# Mutating a minibinder against Gloeobacter Gll0068

The target is the Gll0068 protein from Gloeobacter.

Target sequence: MHKMMSFQPQEKLTGVVELEHLQKLCEDDPAFEIELLQTFISDAEERLQQACLAVARGDCLALQQQAHQLSGASASVGAPAILFLARRLESGCCSGGFAEAPELCRRIGEHLEAVRAFAAQRRCSLQPG

Starting binder sequence: MSERQLVSKLKQLFAAERGGKLEEVERAETVEEIAELLRKHPVSGLVAKLFPQYMRREEERRQ

The two are predicted to dock like this:
């Protein structure tokens, strides 16, 4: 078992959003899919911004609350990498260590950019023209 | 999308967000019941944001 937590293998295990999960929720309603993805992105950006502020001011409770909300939203939409990172961020702050928090927030931001790209591609596929 | 389909989707999102089903939510049959439950349960961030935006869009489409 390696102690080097700097490795990033598990956060890139599957696709950006689990397409099968998304398709079950959205079925024959592309308007719902577009709204879900846009709402998730907006919510996740807000949670990440607030998490970064909490890290900067050493506010563990605020960080825990934002990470918890982000993990719930990620589970709902089927974004496994963000879910994994958000859960690590949430559990890490309870041990009093913020050492990993800036890096976890950075990785979440990278995956959120990937979700934005995924959503743009889905929007083009669902709205021909 | 029918109201029944929308209620089912919102239940799925709620359960996923909280990590488990809630019997009050599972018994809901209308969007109005879901809206009331969202006001009662503070953990529901994404669903709480999605629901008003989608309902506004549905209202506009029906006009």
């Amino acid at each position: 078992m390696h102690k080097m937590m700097s490795f990033q293998p598990q956060e890139k295990l599957t696709g950006v959003v689990e397409l099968e999960h998304l398709q079950k929720l959205c079925e024959d309603d592309p308007a719902f899919e577009i709204e879900l993805l846009q709402t998730f992105i907006s919510d996740a950006e807000e949670r990440l911004q607030q998490a970064c502020l909490a890290v900067a001011r050493g506010d563990c409770l605020a960080l825990q609350q934002q990470a918890h909300q982000l993990s719930g939203a990620s589970a709902s939409v089927g974004a496994p990498a963000i879910l994994f990172l958000a859960r690590r961020l949430e559990s890490g702050c309870c041990s009093g260590g913020f050492a990993e928090a800036p890096e976890l927030c950075r990785r979440i931001g990278e995956h959120l950019e990937a979700v934005r790209a995924f959503a743009a591609q889905r929007r083009c596929s669902l709205q021909p023209g | 999308m029918s109201e029944r389909q929308l209620v089912s989707k919102l239940k799925q999102l709620f359960a996923a967000e909280r990590g488990g089903k809630l019997e009050e939510v599972e018994r809901a049959e209308t969007v109005e019941e879901i809206a009331e439950l969202l006001r009662k349960h503070p953990v529901s961030g994404l669903v709480a944001k999605l629901f008003p935006q989608y309902m506004r869009r549905e209202e506009e489409r029906r006009q």

Every structure here, and every verdict on whether binding rises, falls or holds, is computed rather than measured.

## Binder helices 1 and 4

Due to Lys9Phe, Leu46Glu and Gln53Ile in the binder, the interaction is predicted to be undermined relative to the reference, the best design so far and for now the starting one. In the reference, Lys9 on helix 1 hydrogen-bonds to the backbone of target Leu25 and lies against target Phe32. On helix 4, Leu46 rests on target Thr39, Phe40 and Ala73, and Gln53 hydrogen-bonds to Thr39. The mutant cannot be placed reliably on the target. It removes two hydrogen-bonding side chains and brings a charge to a largely nonpolar patch, and any of these could be responsible.

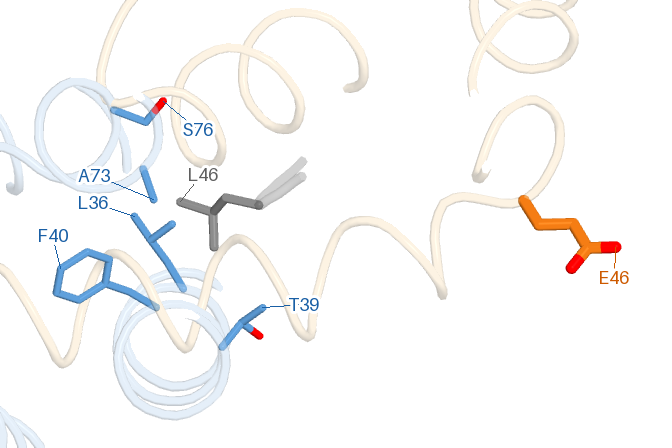
Leu46Glu is overlaid on the reference pose near target Leu36, Thr39, Phe40 and Ala73, with the old side chain gray, the new one orange and target residues blue. In every panel, a dashed line is a polar contact in that particular model; a bond that most other predictions lack is treated as absent in the text.

The thing to know about Leu13Ser, Lys49Tyr and Tyr54Ile is that together they weaken the predicted interaction. Binder Leu13 normally touches target Leu25, Leu36 and Ser76, Lys49 forms salt bridges with target Asp43 and Glu46, and Tyr54 hydrogen-bonds to target Asp29 beside Phe32. No dependable pose emerges, plausibly because nonpolar surface, a positive charge and a hydroxyl at the interface all go at once.

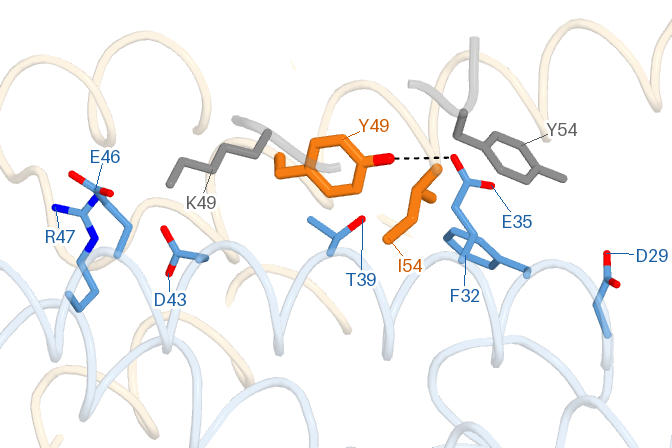
Lys49Tyr and Tyr54Ile are shown with target Asp29, Phe32, Asp43 and Glu46.

Lys9Met with Leu46Gln and Lys49Ile reads as a probably worse binder, and its position on the target is again uncertain. Neither replacement for lysine can keep its polar bonds, and glutamine, though neutral, is still polar company for target Phe40. The mutations cannot be separated, and the reference stands.

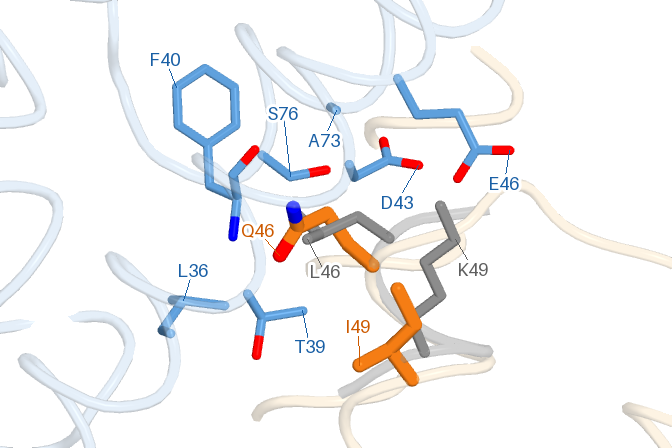
Leu46Gln and Lys49Ile are shown with target Thr39, Phe40, Asp43 and Glu46.

Tyr54Trp renders the binder neither more nor less potent in the prediction. The indole keeps the contact with target Phe32 but gives up the hydrogen bond to Asp29, which therefore seems dispensable. Elsewhere, binder Ser44 and Gly45 pick up target Gly72 and Gln69, while Met1 loses target Asp29 and Phe32, and Leu13 loses Leu36. Tyr54 stays.

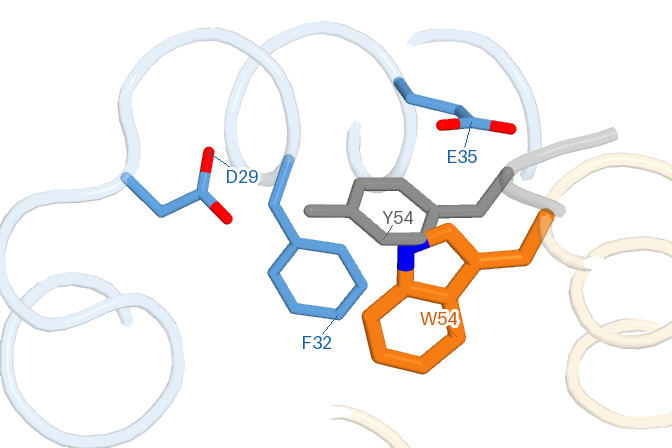
Tyr54Trp is shown with target Asp29, Phe32 and Glu35.

With Leu13Ile, Val43Tyr and Leu50Tyr, the modelled interaction is undermined, and no clear binding mode remains. In the reference, binder Val43 sits in a loop and only grazes target His68, whereas Leu50 fits against target Phe32, Glu35, Leu36 and Thr39. Tyrosine may be too large there, though the changed branching at binder position 13 could matter too.

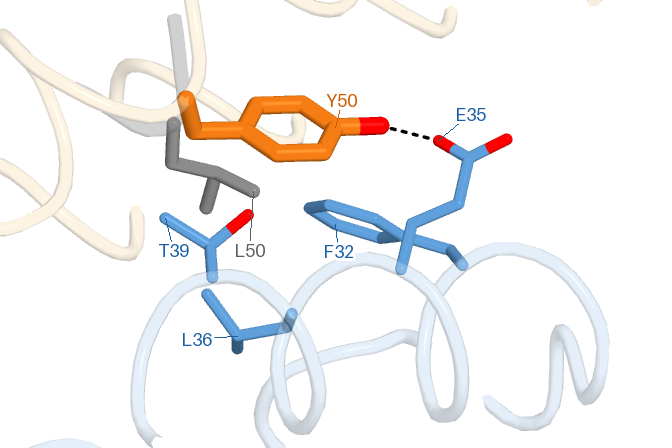
Leu50Tyr is shown with target Phe32, Glu35, Leu36 and Thr39.

The thing to know about Met1Val, Leu13Val and Leu46Arg is that they are predicted to weaken binding. The mutant has no trustworthy pose, so its contacts are unknown. Valine shortens both Met1, which lies on target Asp29 and Phe32, and Leu13. Arginine brings the opposite charge from the earlier glutamate to the Phe40 patch, hinting that this site prefers no charge at all.

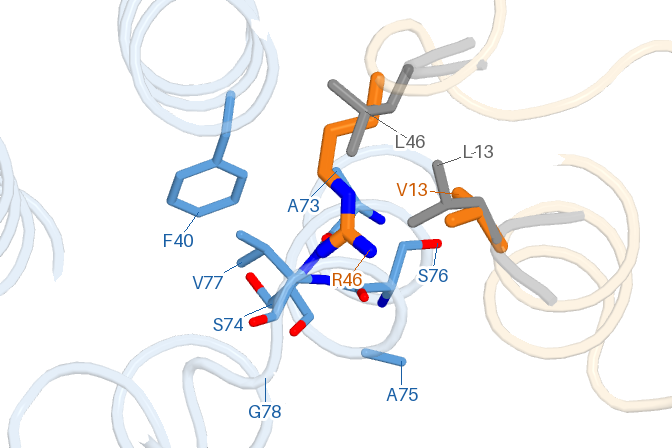
Leu46Arg and Leu13Val are overlaid on the reference pose near target Phe40, Ala73, Ser76 and Val77.

## Helix 1 and the target around Leu25

The note on Lys9Arg: a much better binder by prediction, and the new reference. Lysine hydrogen-bonds to the target backbone only at Leu25. Arginine reaches the backbone of both Leu25 and Cys26, forms a salt bridge with Asp29, and lies against Leu25, Asp29 and Phe32. Its broad guanidinium can donate hydrogen bonds in several directions, which probably suits a spot where a target helix ends and leaves carbonyls exposed near an acidic loop.

The rest of the interface adjusts as well. The side chain of binder Glu17 now bonds to target Ser76, and Ser44 meets target Gly72. Met1 leaves target Asp29, and Leu13 loses both Leu36 and its backbone hydrogen bond to Ser76.

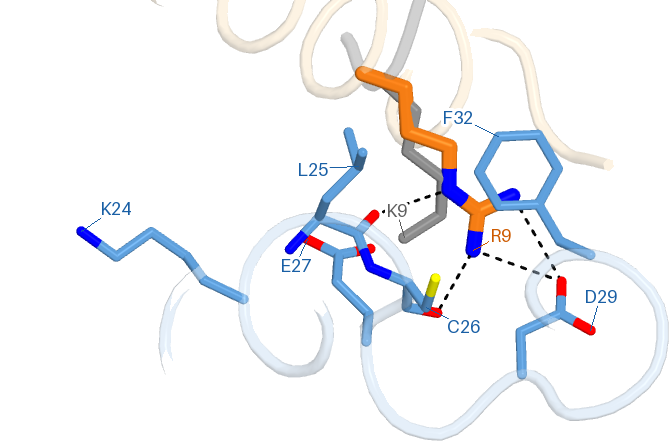
Lys9Arg is shown with target Leu25, Cys26, Asp29 and Phe32.

Gln12Met leaves the binder's predicted potency about where it was. Both side chains lie against target Lys24 and Leu25, so making this one nonpolar adds no new partner. The reference is unchanged.

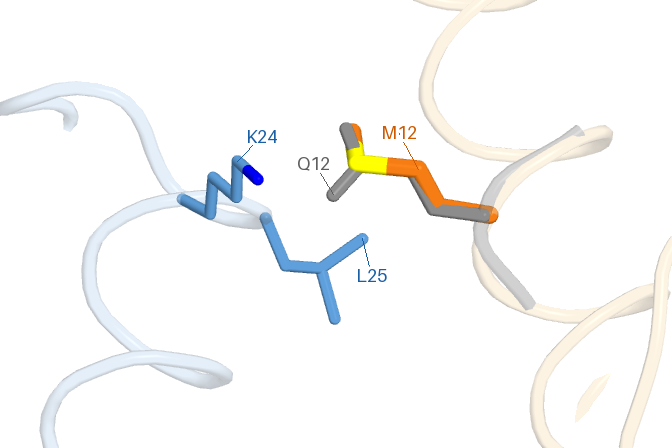
Gln12Met is shown with target Lys24 and Leu25.

Due to Gln12Met combined with Leu13Met and Gln53Gly, the computed interaction is reinforced, and all three are carried forward. Met12 keeps the same neighbours. Met13 covers target Leu25 and Ser76 as leucine does, and the backbone hydrogen bond to Ser76 returns. Binder Gln53 has no persistent target contact by now, nor does glycine, and Arg9 loses its close packing on target Asp29. Since Gln12Met is neutral alone, the gain presumably involves the other mutations, but this mutant cannot say which.

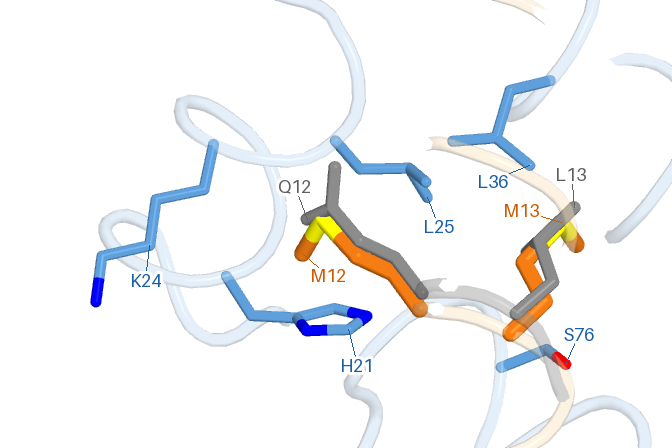
Gln12Met and Leu13Met are shown with target Lys24, Leu25, Leu36 and Ser76.

## The two helices and their outer edges

The thing to know about Arg4Lys, Ser44Asp and Leu50His is that they sharply weaken the predicted interaction, leaving no credible pose. Binder Arg4 only skims target Glu27, so the other two mutations are likelier suspects. Aspartate puts a charge where Ser44 lies against target Gly72, and histidine puts a polar ring where Leu50 meets target Glu35, Leu36 and Thr39.

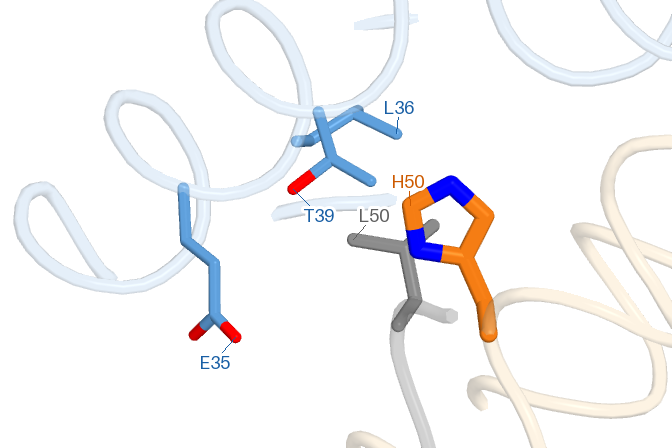
Leu50His is overlaid on the reference pose near target Glu35, Leu36 and Thr39.

The reversion Met13Leu reads as a probably worse binder. Leucine still touches target Leu25 and Ser76, but the backbone hydrogen bond to Ser76 disappears. This isolates a contribution from Met13, which stays. Its flexible, unbranched side chain may let helix 1 settle better against the target.

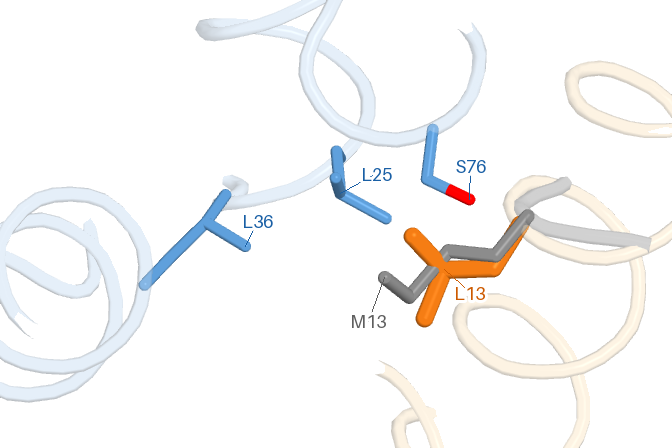
Met13Leu is shown with target Leu25, Leu36 and Ser76.

Ser8Arg renders the binder no more and no less potent in the model. Serine scarcely reaches target Glu27, while arginine lies along it, forms a salt bridge with it, and hydrogen-bonds to the target backbone at Lys24 and Leu25. Those contacts would suggest a gain, but perhaps they only repay the cost of ordering and desolvating a long side chain. The reference keeps Ser8.

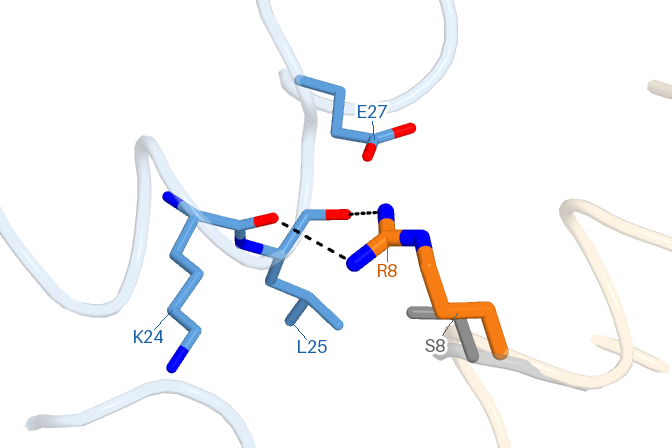
Ser8Arg is shown with target Lys24, Leu25 and Glu27.

Due to Gln5Arg, Gly45Thr and Leu50Tyr, the predicted interaction is severely undermined. Binder Arg5 forms a salt bridge with target Asp29, where glutamine only brushes Glu27. Thr45 trades glycine's backbone hydrogen bond to target Gln69 for a bond to Asp43. Tyr50 gains target Phe32 and a hydrogen bond to Glu35, but loses Leu36. Farther off, binder Glu17 lets go of target Ser76, and Phe51 of Phe32. The larger side chains may be shifting the binder, at a cost the new polar bonds do not cover.

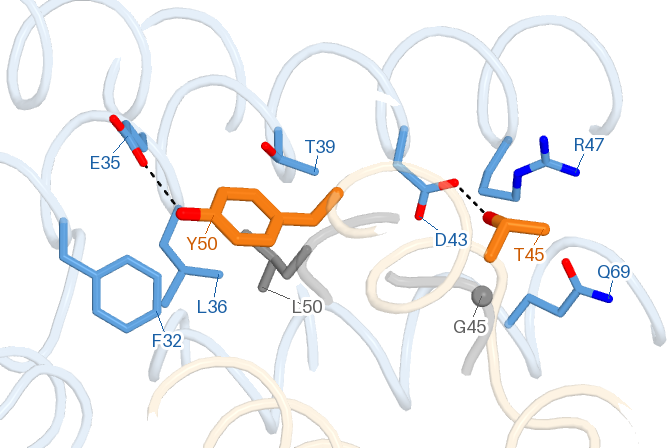
Leu50Tyr and Gly45Thr are shown with target Phe32, Glu35, Leu36, Asp43 and Gln69.

The thing to know about Arg4Glu, Val47Ile and Glu59Ala is that they weaken the modelled interaction. The faint contacts of binder Arg4 with target Glu27 and of Val47 with target Ser76 vanish, and Glu17 no longer packs against Ser76. Position 59 has no lasting target contact either way. Reversing the charge near Glu27 may hurt, but it is not tested alone.

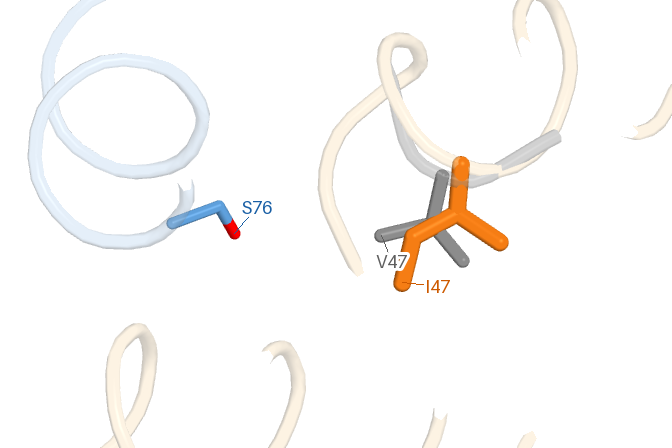
Val47Ile is shown with target Ser76.

The note on Glu59Ala alone: a worse binder by prediction. Neither side chain holds a contact with the target, so the contacts do not explain the loss. This mutation could account for some of the previous result, and Glu59 stays.

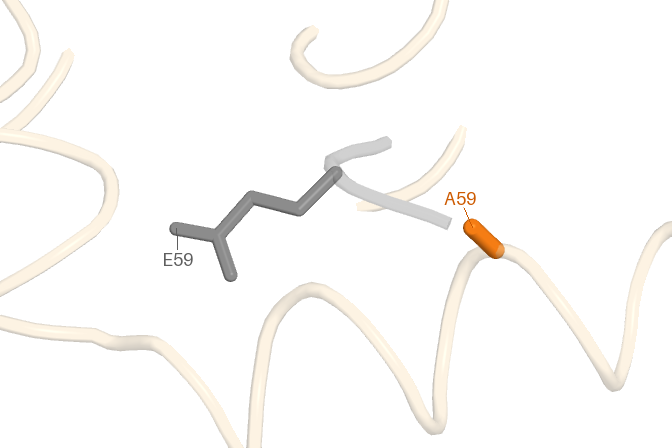
Glu59Ala is shown with the old binder overlaid on the new pose, with no target residue close enough to draw.

## Along helix 1 and across to helix 4

Met12Glu, Glu17Gln and Lys49Arg render the binder far less potent in the prediction. Glu12 forms a salt bridge with target Lys24 and still touches Leu25. Arg49, like lysine, pairs with target Asp43 while sitting near the like-charged Arg47. Gln17 keeps target Gly72 but loses its packing and hydrogen bond with Ser76, and binder Tyr54 replaces Phe51 against target Phe32. The loss at Ser76 is a plausible cause, since a carboxylate is a stronger acceptor than an amide, though a charge beside Leu25 may also cost something.

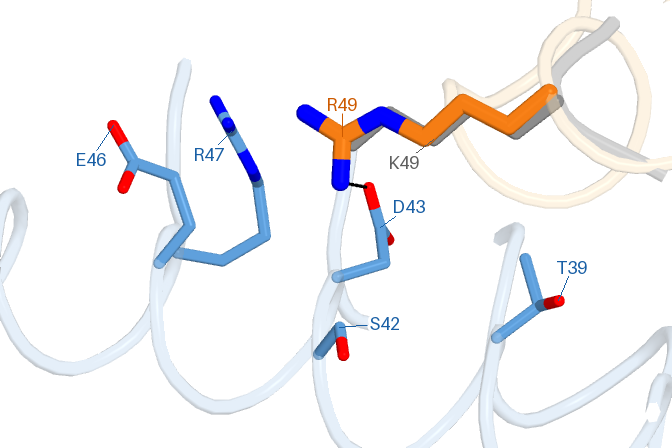
Lys49Arg is shown with target Asp43, Glu46 and Arg47.

Due to Arg4Met, Ala16Phe and Glu17Tyr, the computed interaction is heavily undermined, and the binder's placement becomes unreliable. Position 4 is peripheral, but in the reference Ala16 lightly touches target His21, Ala75 and Ser76, and Glu17 lies on Gly72 and bonds to Ser76. That stretch of small target residues probably lets helix 1 come close, leaving little room for two aromatic rings.

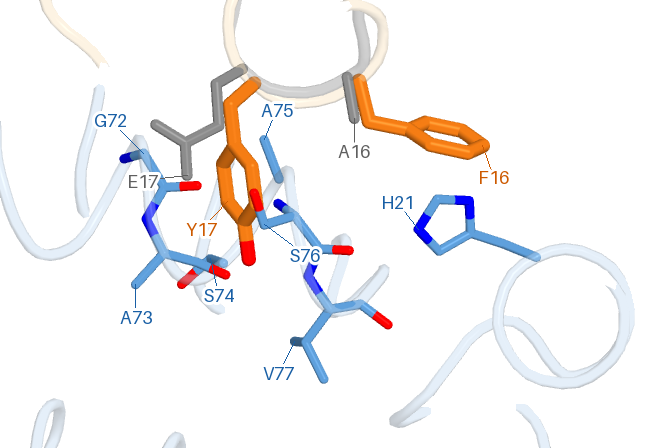
Glu17Tyr and Ala16Phe are overlaid on the reference pose near target His21, Gly72, Ala75 and Ser76.

The thing to know about Ser8Ile, Ser44Leu and Leu46Tyr is that they greatly weaken predicted binding, with no convincing pose. Isoleucine offers target Glu27 no polar partner. The other two mutations add bulk where Ser44 meets target Gly72 and Leu46 meets Thr39, Phe40 and Ala73, so crowding is a reasonable guess.

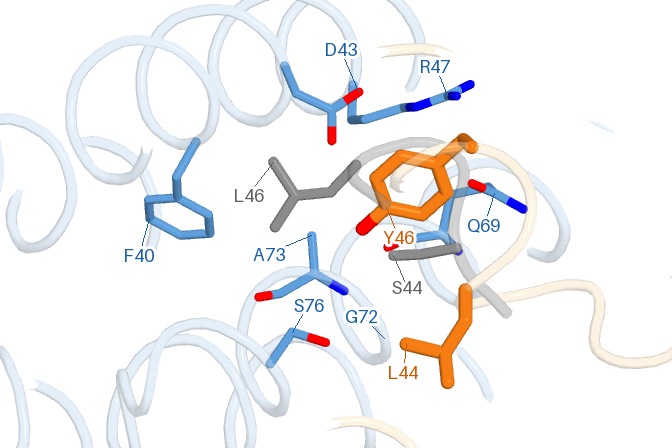
Leu46Tyr and Ser44Leu are overlaid on the reference pose near target Phe40, Gln69, Gly72 and Ala73.

Ser8Arg with Leu10Met and Pro52Ala reads as a probably better binder, and becomes the reference. Arg8 again engages target Glu27 and the backbone of Lys24 and Leu25. Positions 10 and 52 have no stable target contact before or after. Even so, binder Arg9 regains its packing on target Asp29, Leu46 reaches Leu36, and Arg57 forms a salt bridge with Glu35, while Phe51 leaves Phe32. Ser8Arg is neutral alone, so the other mutations may help indirectly, perhaps because alanine relaxes helix 4 where proline constrains it.

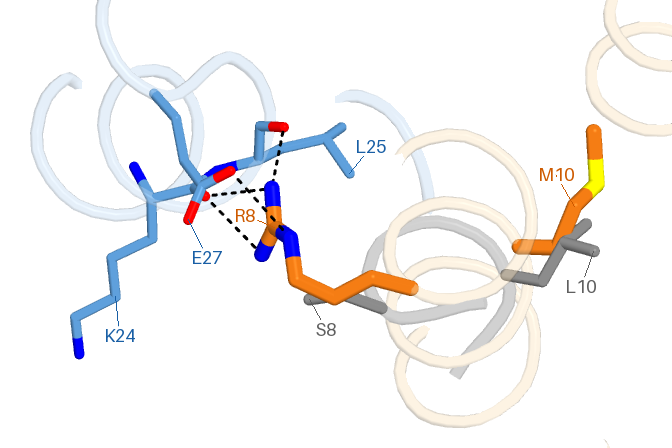
Ser8Arg and Leu10Met are shown with target Lys24, Leu25 and Glu27.

## The whole interface

This last reference is the best design overall. It carries Ser8Arg, Lys9Arg, Leu10Met, Gln12Met, Leu13Met, Pro52Ala and Gln53Gly, has a confidently modelled interface, and is predicted to bind far better than the start.

Final binder sequence: MSERQLVRRMKMMFAAERGGKLEEVERAETVEEIAELLRKHPVSGLVAKLFAGYMRREEERRQ

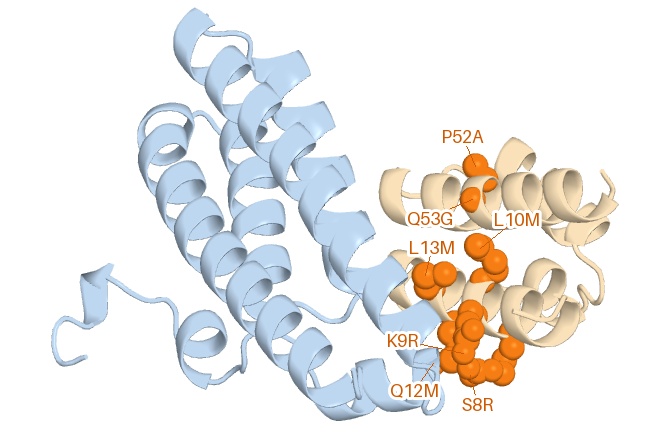
The final complex is shown with the target pale blue, the binder pale orange and the side chains that differ from the start as orange spheres.

The predictions most clearly favor arginine at binder position 9, facing the target's Leu25 and Cys26 backbone and Asp29, and methionine at 13, against target Leu25 and Ser76. Both have support from single mutations. Arg8 suits target Glu27 but brings no gain alone. Position 12 accepts glutamine or methionine, and 54 accepts tyrosine or tryptophan.

On evidence from combined mutations, the predictions also favor leucines at binder positions 46 and 50, over target Leu36, Thr39 and Phe40. They favor small residues at 16, 44 and 45 along the target's Gln69 to Ser76 stretch, with Glu17 bonding to Ser76. In the final model, binder Lys49 and Arg57 supply positive charge to target Asp43, Glu46 and Glu35.

The mutations to avoid are polar or aromatic replacements for those leucines, added bulk beside target Gly72 and Ala75, and changes that give up the bonds to Ser76. A new salt bridge does not guarantee a predicted gain, and a residue away from the interface, such as binder Glu59, is not necessarily free to change.